Scientist: The target is a PPC domain-containing protein from Halobacteria, possibly just one domain of it: MEYREVNTTRKLLVRLRDGEELRAGIERAVDDAGADAGWFVGFGGLRNATLWFYDQEERRYDDRTFDEPLELTLCIGNVASVDGNTFAHTHVTVSDMRGNSVGGHLESAEAFVGEIYVELFEDAVERRSEATPVLETESWRSAAIDADPTAHEATGLTLNHTGSGDD

The starting binder is a nanobody, numbered sequentially rather than by an antibody scheme: EVQLVESGGGQVETGGSLRLSCQASGSDFSEYLMAWFRQRPGKEREFVATIASVSGTTTYGSSVKGRFTISRDNAKSTVYLQMNSLKPEDTAVYYCYANSPDGSSWGQGTQVTVSS

Folding the sequences together gives this model.
Amino acid sequence: MEYREVNTTRKLLVRLRDGEELRAGIERAVDDAGADAGWFVGFGGLRNATLWFYDQEERRYDDRTFDEPLELTLCIGNVASVDGNTFAHTHVTVSDMRGNSVGGHLESAEAFVGEIYVELFEDAVERRSEATPVLETESWRSAAIDADPTAHEATGLTLNHTGSGDD
Amino acid sequence: EVQLVESGGGQVETGGSLRLSCQASGSDFSEYLMAWFRQRPGKEREFVATIASVSGTTTYGSSVKGRFTISRDNAKSTVYLQMNSLKPEDTAVYYCYANSPDGSSWGQGTQVTVSS
Repeated sequence: MEYREVNTTRKLLVRLRDGEELRAGIERAVDDAGADAGWFVGFGGLRNATLWFYDQEERRYDDRTFDEPLELTLCIGNVASVDGNTFAHTHVTVSDMRGNSVGGHLESAEAFVGEIYVELFEDAVERRSEATPVLETESWRSAAIDADPTAHEATGLTLNHTGSGDD
Repeated sequence: EVQLVESGGGQVETGGSLRLSCQASGSDFSEYLMAWFRQRPGKEREFVATIASVSGTTTYGSSVKGRFTISRDNAKSTVYLQMNSLKPEDTAVYYCYANSPDGSSWGQGTQVTVSS
């Protein structure tokens, strides 16, 4: 098991509008805020969703599309940098009009409406690409923590820092 | 690390057709969901069409359903958008988008202009 400490001082409340793509909308909001790392949770309504499901026996993804109105009862994930691009690693639970629910790794979804709460991290987080989800991936690292264990204590390194009078 | 390059944009009259192409390089194309987005003047980037990575199932935005068709050729690492019955409201920069469980990428965009 591995861990790192994260600090958050900025938070976003993001509204996704009809016709926006769920993941891309979250990524855009984080980019517009001048950040590249965070954690999010939200809900809403979708016009369609496509979910990935990892088959651990076959060691590959399968997917399934739900081209119908859905309740987005849970949208959760993290934001990190992958090869210099902001990426929202997202899992969802959706429900149909009968109340049947299904969850998975979000491949794509068209929002009807979304309401996403985002906590922005002060430090960058990098996620390396993986060949499989089992053993060969680091999800994220802090370059400041890895290079200097005391860096986030004294330097005032925040993505929205104005450069005045910090403790 | 996938790089995306769009082509096939240009000017066309109302009722006309265009075919956009997006060439992917640098990664295994077959593992990616491929999609098209557009940004109309003064508007946010909006969903146009997707084609799922495994099943190949397609979805469309309501404003283009029945007029636009997304397709892919995995052997050529290319995704296409066939745009028929074009309207002035379809004037936008069109972006290619690739998504995998571990990352996403955007193209630089290609301009489509539909004249009256």

Where do they meet?

Colleague: The binder's CDR2 lies along a target strand at Asp63 and Thr65, and also hydrogen-bonds to target Glu107. CDR3 reaches the target's aromatic Trp52, Tyr61 and Phe87, plus Arg23 on a helix. The framework adds contacts around target Gly19, Glu21 and Ala24. All structures and changes in binding here are predictions, not measurements.

Scientist: What do the binder edits p.Thr59Ala, p.Tyr97Phe and p.Asp102Ser do?

Colleague: The calculation strongly disfavors them. Binder Thr59 rests against target Asn48 beforehand, while binder Tyr97 and Asp102 only graze the target. The variant cannot be placed reliably, so the cause is unclear, and the starting design remains the incumbent.

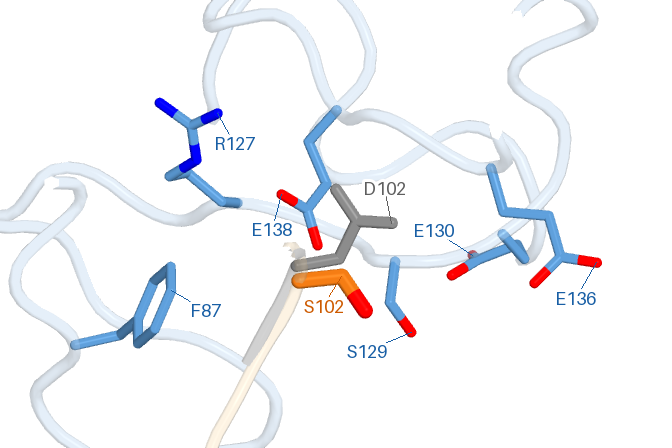
The p.Asp102Ser edit near target Phe87, Ser129 and Glu130, with the old side chain gray, the new one orange and target residues blue. In every panel, a dashed line is a polar contact in that particular model; the description keeps to bonds found in a majority of the models.

Scientist: And p.Asn99Ser with p.Asp102Lys?

Colleague: That pair ranks about level, so the incumbent stays. Binder Ser99 keeps the hydrogen bond to target Arg23 but loses asparagine's packing there and its bond to the target's Glu107 backbone. Binder Lys102 gains a salt bridge to target Glu136. Gain and loss may cancel.

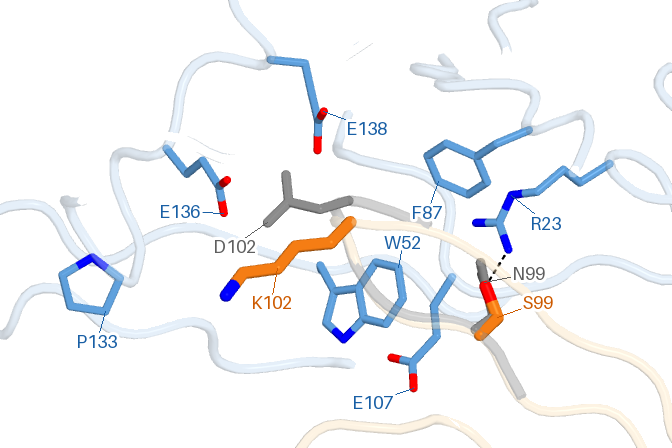
The p.Asn99Ser and p.Asp102Lys edits with target Arg23, Glu107 and Glu136.

Scientist: What about p.Ser55Leu, p.Thr57Arg and p.Ser104Thr?

Colleague: Predicted binding is much weaker, with no trustworthy pose. In the incumbent, binder Ser55 hydrogen-bonds to target Asp63, and binder Thr57 and Ser104 touch target Thr65 and Phe87, respectively. Leucine cannot replace the serine's hydroxyl bond, but any of these edits could be responsible.

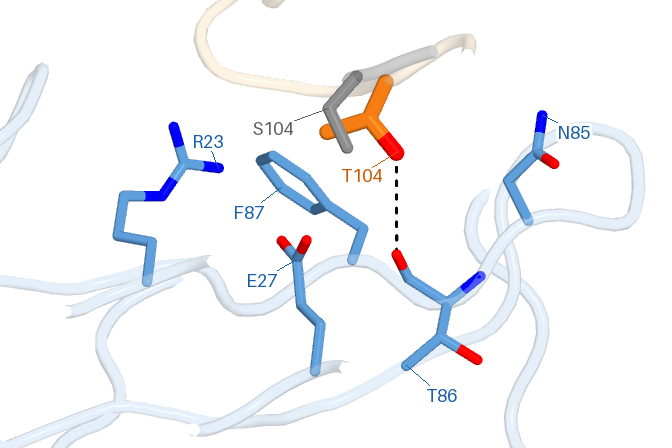
The p.Ser104Thr edit beside target Asn85, Thr86 and Phe87.

Scientist: How does p.Ala52Arg fare alone?

Colleague: It ranks far lower, and its placement is uncertain. Binder Ala52 lightly touches target Thr50, Asp63, Thr65 and Glu107. Those acids might seem to suit arginine, but there is probably too little room for it.

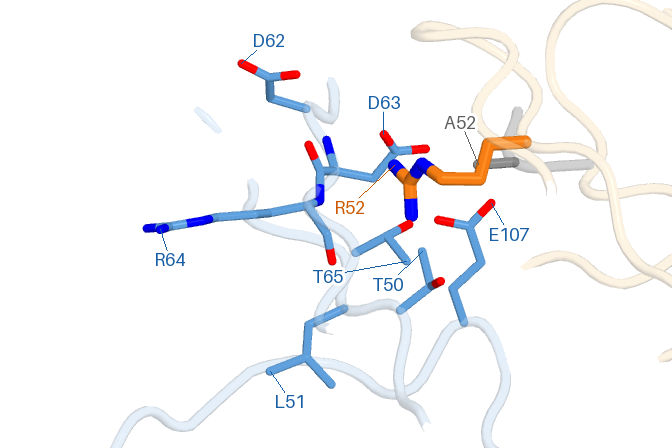
The p.Ala52Arg variant laid onto the earlier pose, with target Thr50, Asp63, Thr65 and Glu107.

Scientist: And p.Ser100Asn?

Colleague: The predicted effect is about neutral, and the edit is not kept. Either binder side chain only brushes target Trp52 and Phe87. Binder Pro101 gains a backbone hydrogen bond to target His105, while the salt bridge from binder Lys65 to target Asp67 goes, along with packing at target Arg23 and Ala24.

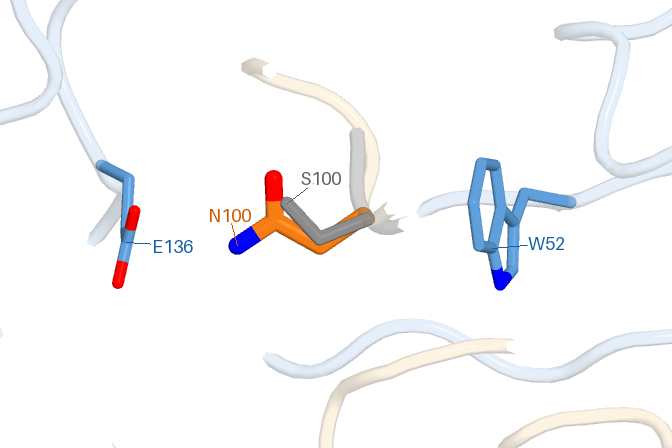
The p.Ser100Asn edit with target Trp52 and Glu136.

Scientist: What happens with p.Leu33Gly, p.Ser53Thr and p.Asp102Phe?

Colleague: The modelled interface improves, making this the new incumbent. Where binder Asp102 made little contact, Phe102 lies against target Tyr61 and the stretch from Ser129 to Pro133. Binder Thr53 keeps serine's hydrogen bonds except the side-chain one to target Asp63, and binder Gly33 gives up leucine's packing against target Glu107. Burying the new ring is a plausible benefit, though no edit is isolated.

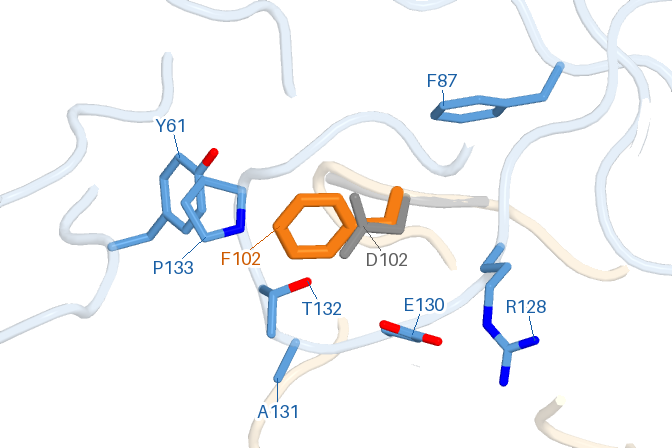
The p.Asp102Phe edit with target Tyr61, Phe87 and Glu130 through Pro133.

Scientist: From there, what do p.Ser55Asp and p.Ser100Asn do?

Colleague: Their predicted effect is strongly negative, and no dependable pose emerges. Binder Ser100 makes only light contacts, whereas binder Ser55 hydrogen-bonds to target Asp63. Aspartate would set one negative charge against another there, making it the likelier culprit.

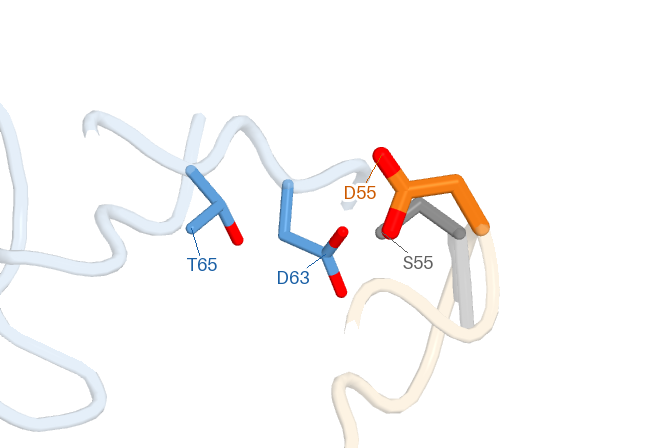
The p.Ser55Asp edit laid onto the earlier pose, beside target Asp63 and Thr65.

Scientist: How about p.Asn99Ser with p.Gly103Asp?

Colleague: The calculation favors the pair, and both are carried forward. Binder Asn99 leans on target Arg23 and Trp52; serine instead hydrogen-bonds to that arginine and keeps the bond to the target's Glu107 backbone. Binder Asp103, like glycine, just skims target Val82 and Phe87. Elsewhere, binder Tyr97 gains a hydrogen bond to target Glu21, and the salt bridge to target Asp67 is lost. Serine came out level with a different partner earlier, so it cannot take sole credit.

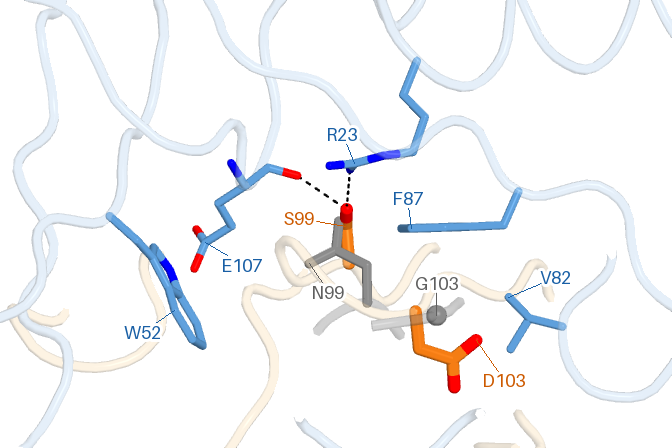
The p.Asn99Ser and p.Gly103Asp edits with target Arg23, Val82, Phe87 and Glu107.

Scientist: What comes of p.Gly33Arg, p.Ile51Phe and p.Phe102Val?

Colleague: The modelled interface deteriorates sharply. Binder Phe102 now nestles among target Trp52, Tyr61, His89 and Ala131, and the smaller valine loses that packing. Binder Arg33 reaches target Glu107 and Ser108 but brings its positive charge near target Arg23. Binder position 51 hardly meets the target either way. Lost packing and repulsion may both contribute.

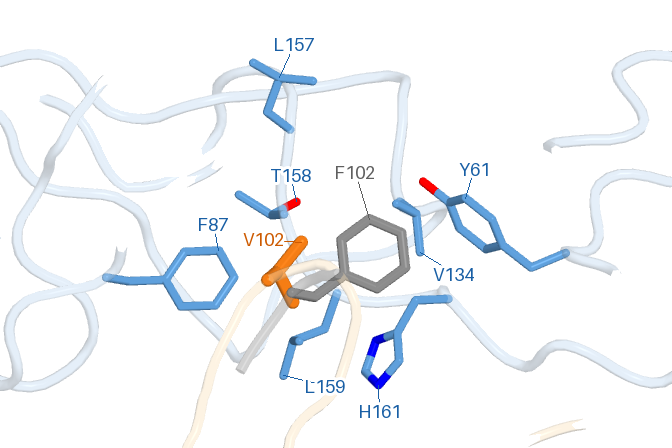
The p.Phe102Val edit with target Tyr61, Phe87 and Val134.

Scientist: And p.Gly33Lys, p.Pro101Leu and p.Ser104Ala?

Colleague: This trial ranks far below the incumbent, without a reliable pose. Binder Pro101 sits against target Trp52 and His105, its backbone hydrogen-bonded to target His89, and leucine may loosen that arrangement. But binder position 33 also gains a charge near target Glu107, and binder Ser104 is trimmed beside target Phe87, so the blame is unassigned.

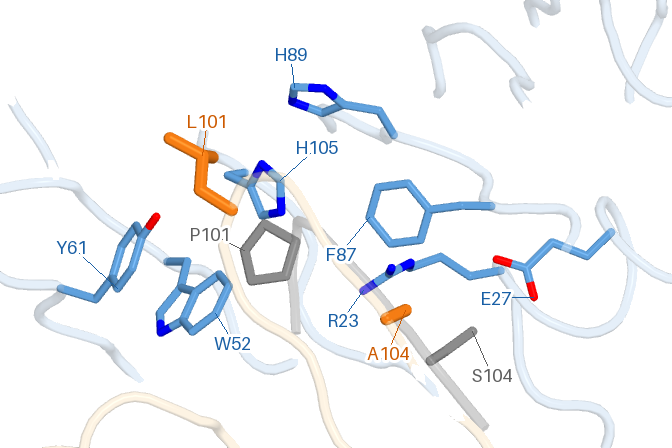
The p.Pro101Leu and p.Ser104Ala edits with target Trp52, Phe87, His89 and His105.

Scientist: What does p.Ser100Asn do alone on this incumbent?

Colleague: Predicted binding is stronger, and the edit is kept. Both serine and asparagine at this binder position touch target Trp52 and make a backbone hydrogen bond to target Arg23, so the contacts don't explain the gain. The same edit was neutral in the starting design, which suggests its value depends on the surrounding residues.

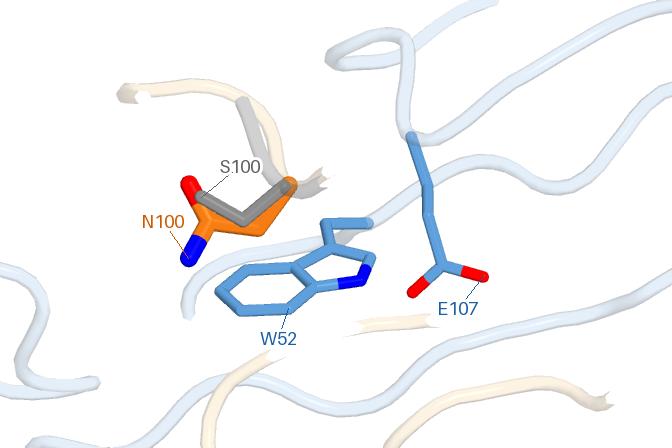
The p.Ser100Asn edit with target Trp52 and Glu107.

Scientist: What about p.Gly33Phe, p.Pro101Tyr and p.Phe102His?

Colleague: They are heavily disfavored by the calculation. Binder Tyr101 reaches target Tyr61 but loses proline's contacts with target Trp52, His89 and His105. Binder His102 leaves that aromatic cluster to hydrogen-bond with target Ser129 and Glu138, while binder Phe33 meets target Glu107 and Ser108. The new contacts apparently fail to replace the ring packing.

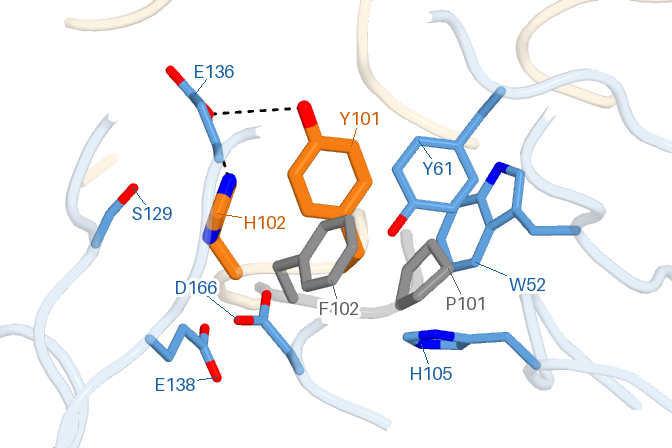
The p.Pro101Tyr and p.Phe102His edits with target Trp52, Tyr61, His105, Ser129 and Glu138.

Scientist: And p.Thr53Ser with p.Ser55Ala?

Colleague: The predicted effect is negative. Binder Ser53 gains a side-chain hydrogen bond to target Asp63 but loses threonine's packing against target Trp52 and its backbone bond to target Glu107. Binder Ala55 keeps only the backbone bond to target Asp63. The missing methyl, the missing hydroxyl or both could matter.

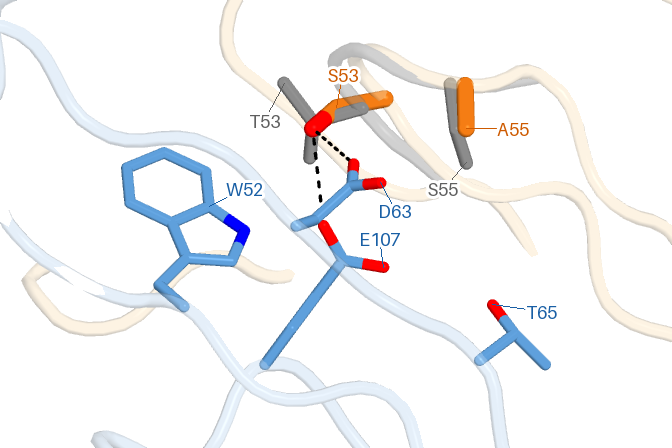
The p.Thr53Ser and p.Ser55Ala edits with target Trp52, Asp63 and Glu107.

Scientist: How does p.Ser104Phe do?

Colleague: It ranks much lower. Binder Ser104 touches target Phe87, and the ring extends that contact to target Asn85 and Thr86. However, binder Tyr97 loses its hydrogen bond to target Glu21, binder Trp106 leaves target Ala24, and binder Glu44 nears the like-charged target Glu20. The bulk seems to shift the binder at the expense of other contacts.

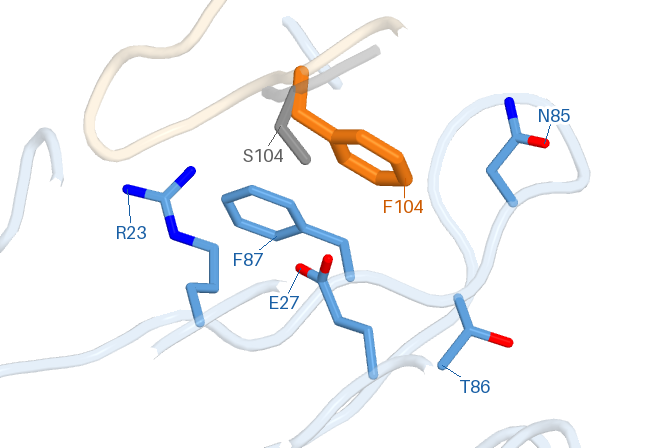
The p.Ser104Phe edit beside target Asn85, Thr86 and Phe87.

Scientist: What of p.Pro101Val with p.Asp103Trp?

Colleague: Predicted binding is far weaker, and the pose is in doubt. The pair removes the binder proline seated against target Trp52 and His105, and puts a large ring where binder Asp103 skims target Val82 and Phe87. Either could disturb the loop.

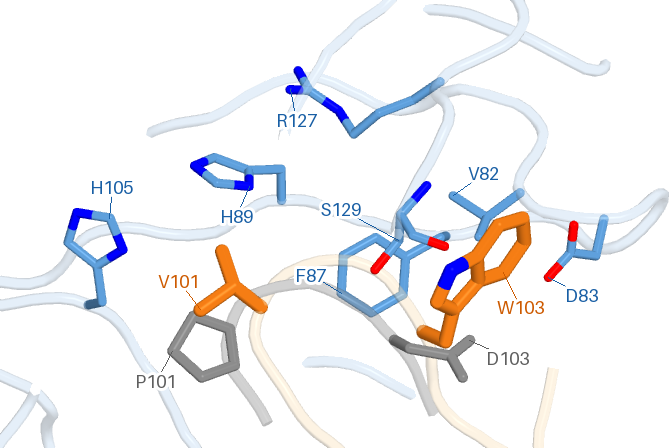
The p.Pro101Val and p.Asp103Trp variant laid onto the earlier pose, with target Val82, Phe87, His89 and His105.

Scientist: And p.Ser99Trp?

Colleague: The modelled interface deteriorates greatly. Binder Trp99 contacts target Trp52 and Ser108 and hydrogen-bonds to target Glu107, but forfeits serine's bond to target Arg23. Binder Thr53 also loses its packing against target Trp52, and binder Tyr97 switches from target Glu21 to Glu27. The ring probably crowds a spot suited to a small polar residue.

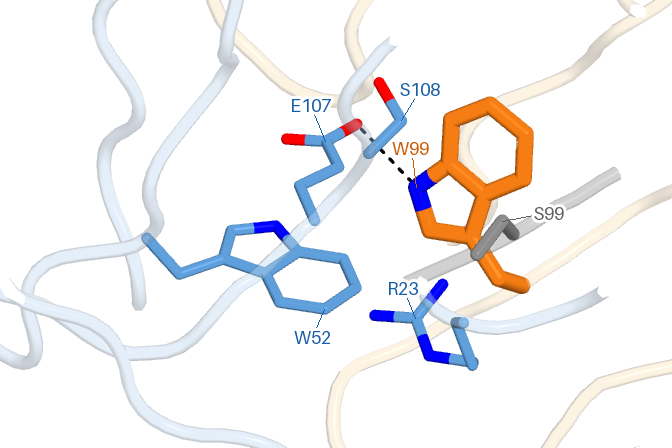
The p.Ser99Trp edit with target Arg23, Trp52, Glu107 and Ser108.

Scientist: Which design is best overall?

Colleague: The one carrying p.Leu33Gly, p.Ser53Thr, p.Asn99Ser, p.Ser100Asn, p.Asp102Phe and p.Gly103Asp. It ranks far above the start, with a confidently predicted interface: EVQLVESGGGQVETGGSLRLSCQASGSDFSEYGMAWFRQRPGKEREFVATIATVSGTTTYGSSVKGRFTISRDNAKSTVYLQMNSLKPEDTAVYYCYASNPFDSSWGQGTQVTVSS

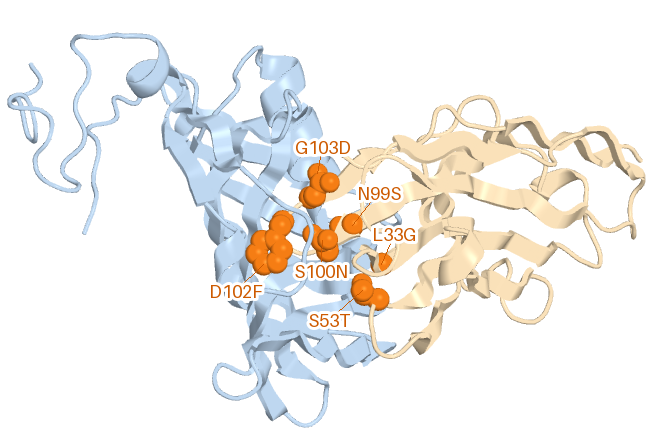
The whole final complex, target pale blue and binder pale orange, with side chains that differ from the start as orange spheres.

Scientist: So what does this target want from a binder?

Colleague: The predictions favor rings against the target's Trp52, Tyr61, His89 and His105, supplied by binder Pro101 and Phe102. They also favor compact hydrogen-bonding side chains: binder Thr53 and Ser55 at target Glu107 and Asp63, and binder Ser99 at target Arg23. Binder Asn100 helps in this setting, and binder Tyr97 bonds to target Glu21. In the framework, binder Phe37, Phe47 and Trp106 hold the region from target Gly19 to Ala24.

The clearest things to avoid are arginine at binder position 52, tryptophan at 99 and phenylalanine at 104, each disfavored alone despite nearby charges or added contacts. Evidence from combined edits is less certain, but it argues against bulk at binder position 33, replacing binder Pro101, and losing the hydroxyl of binder Ser55 beside target Asp63.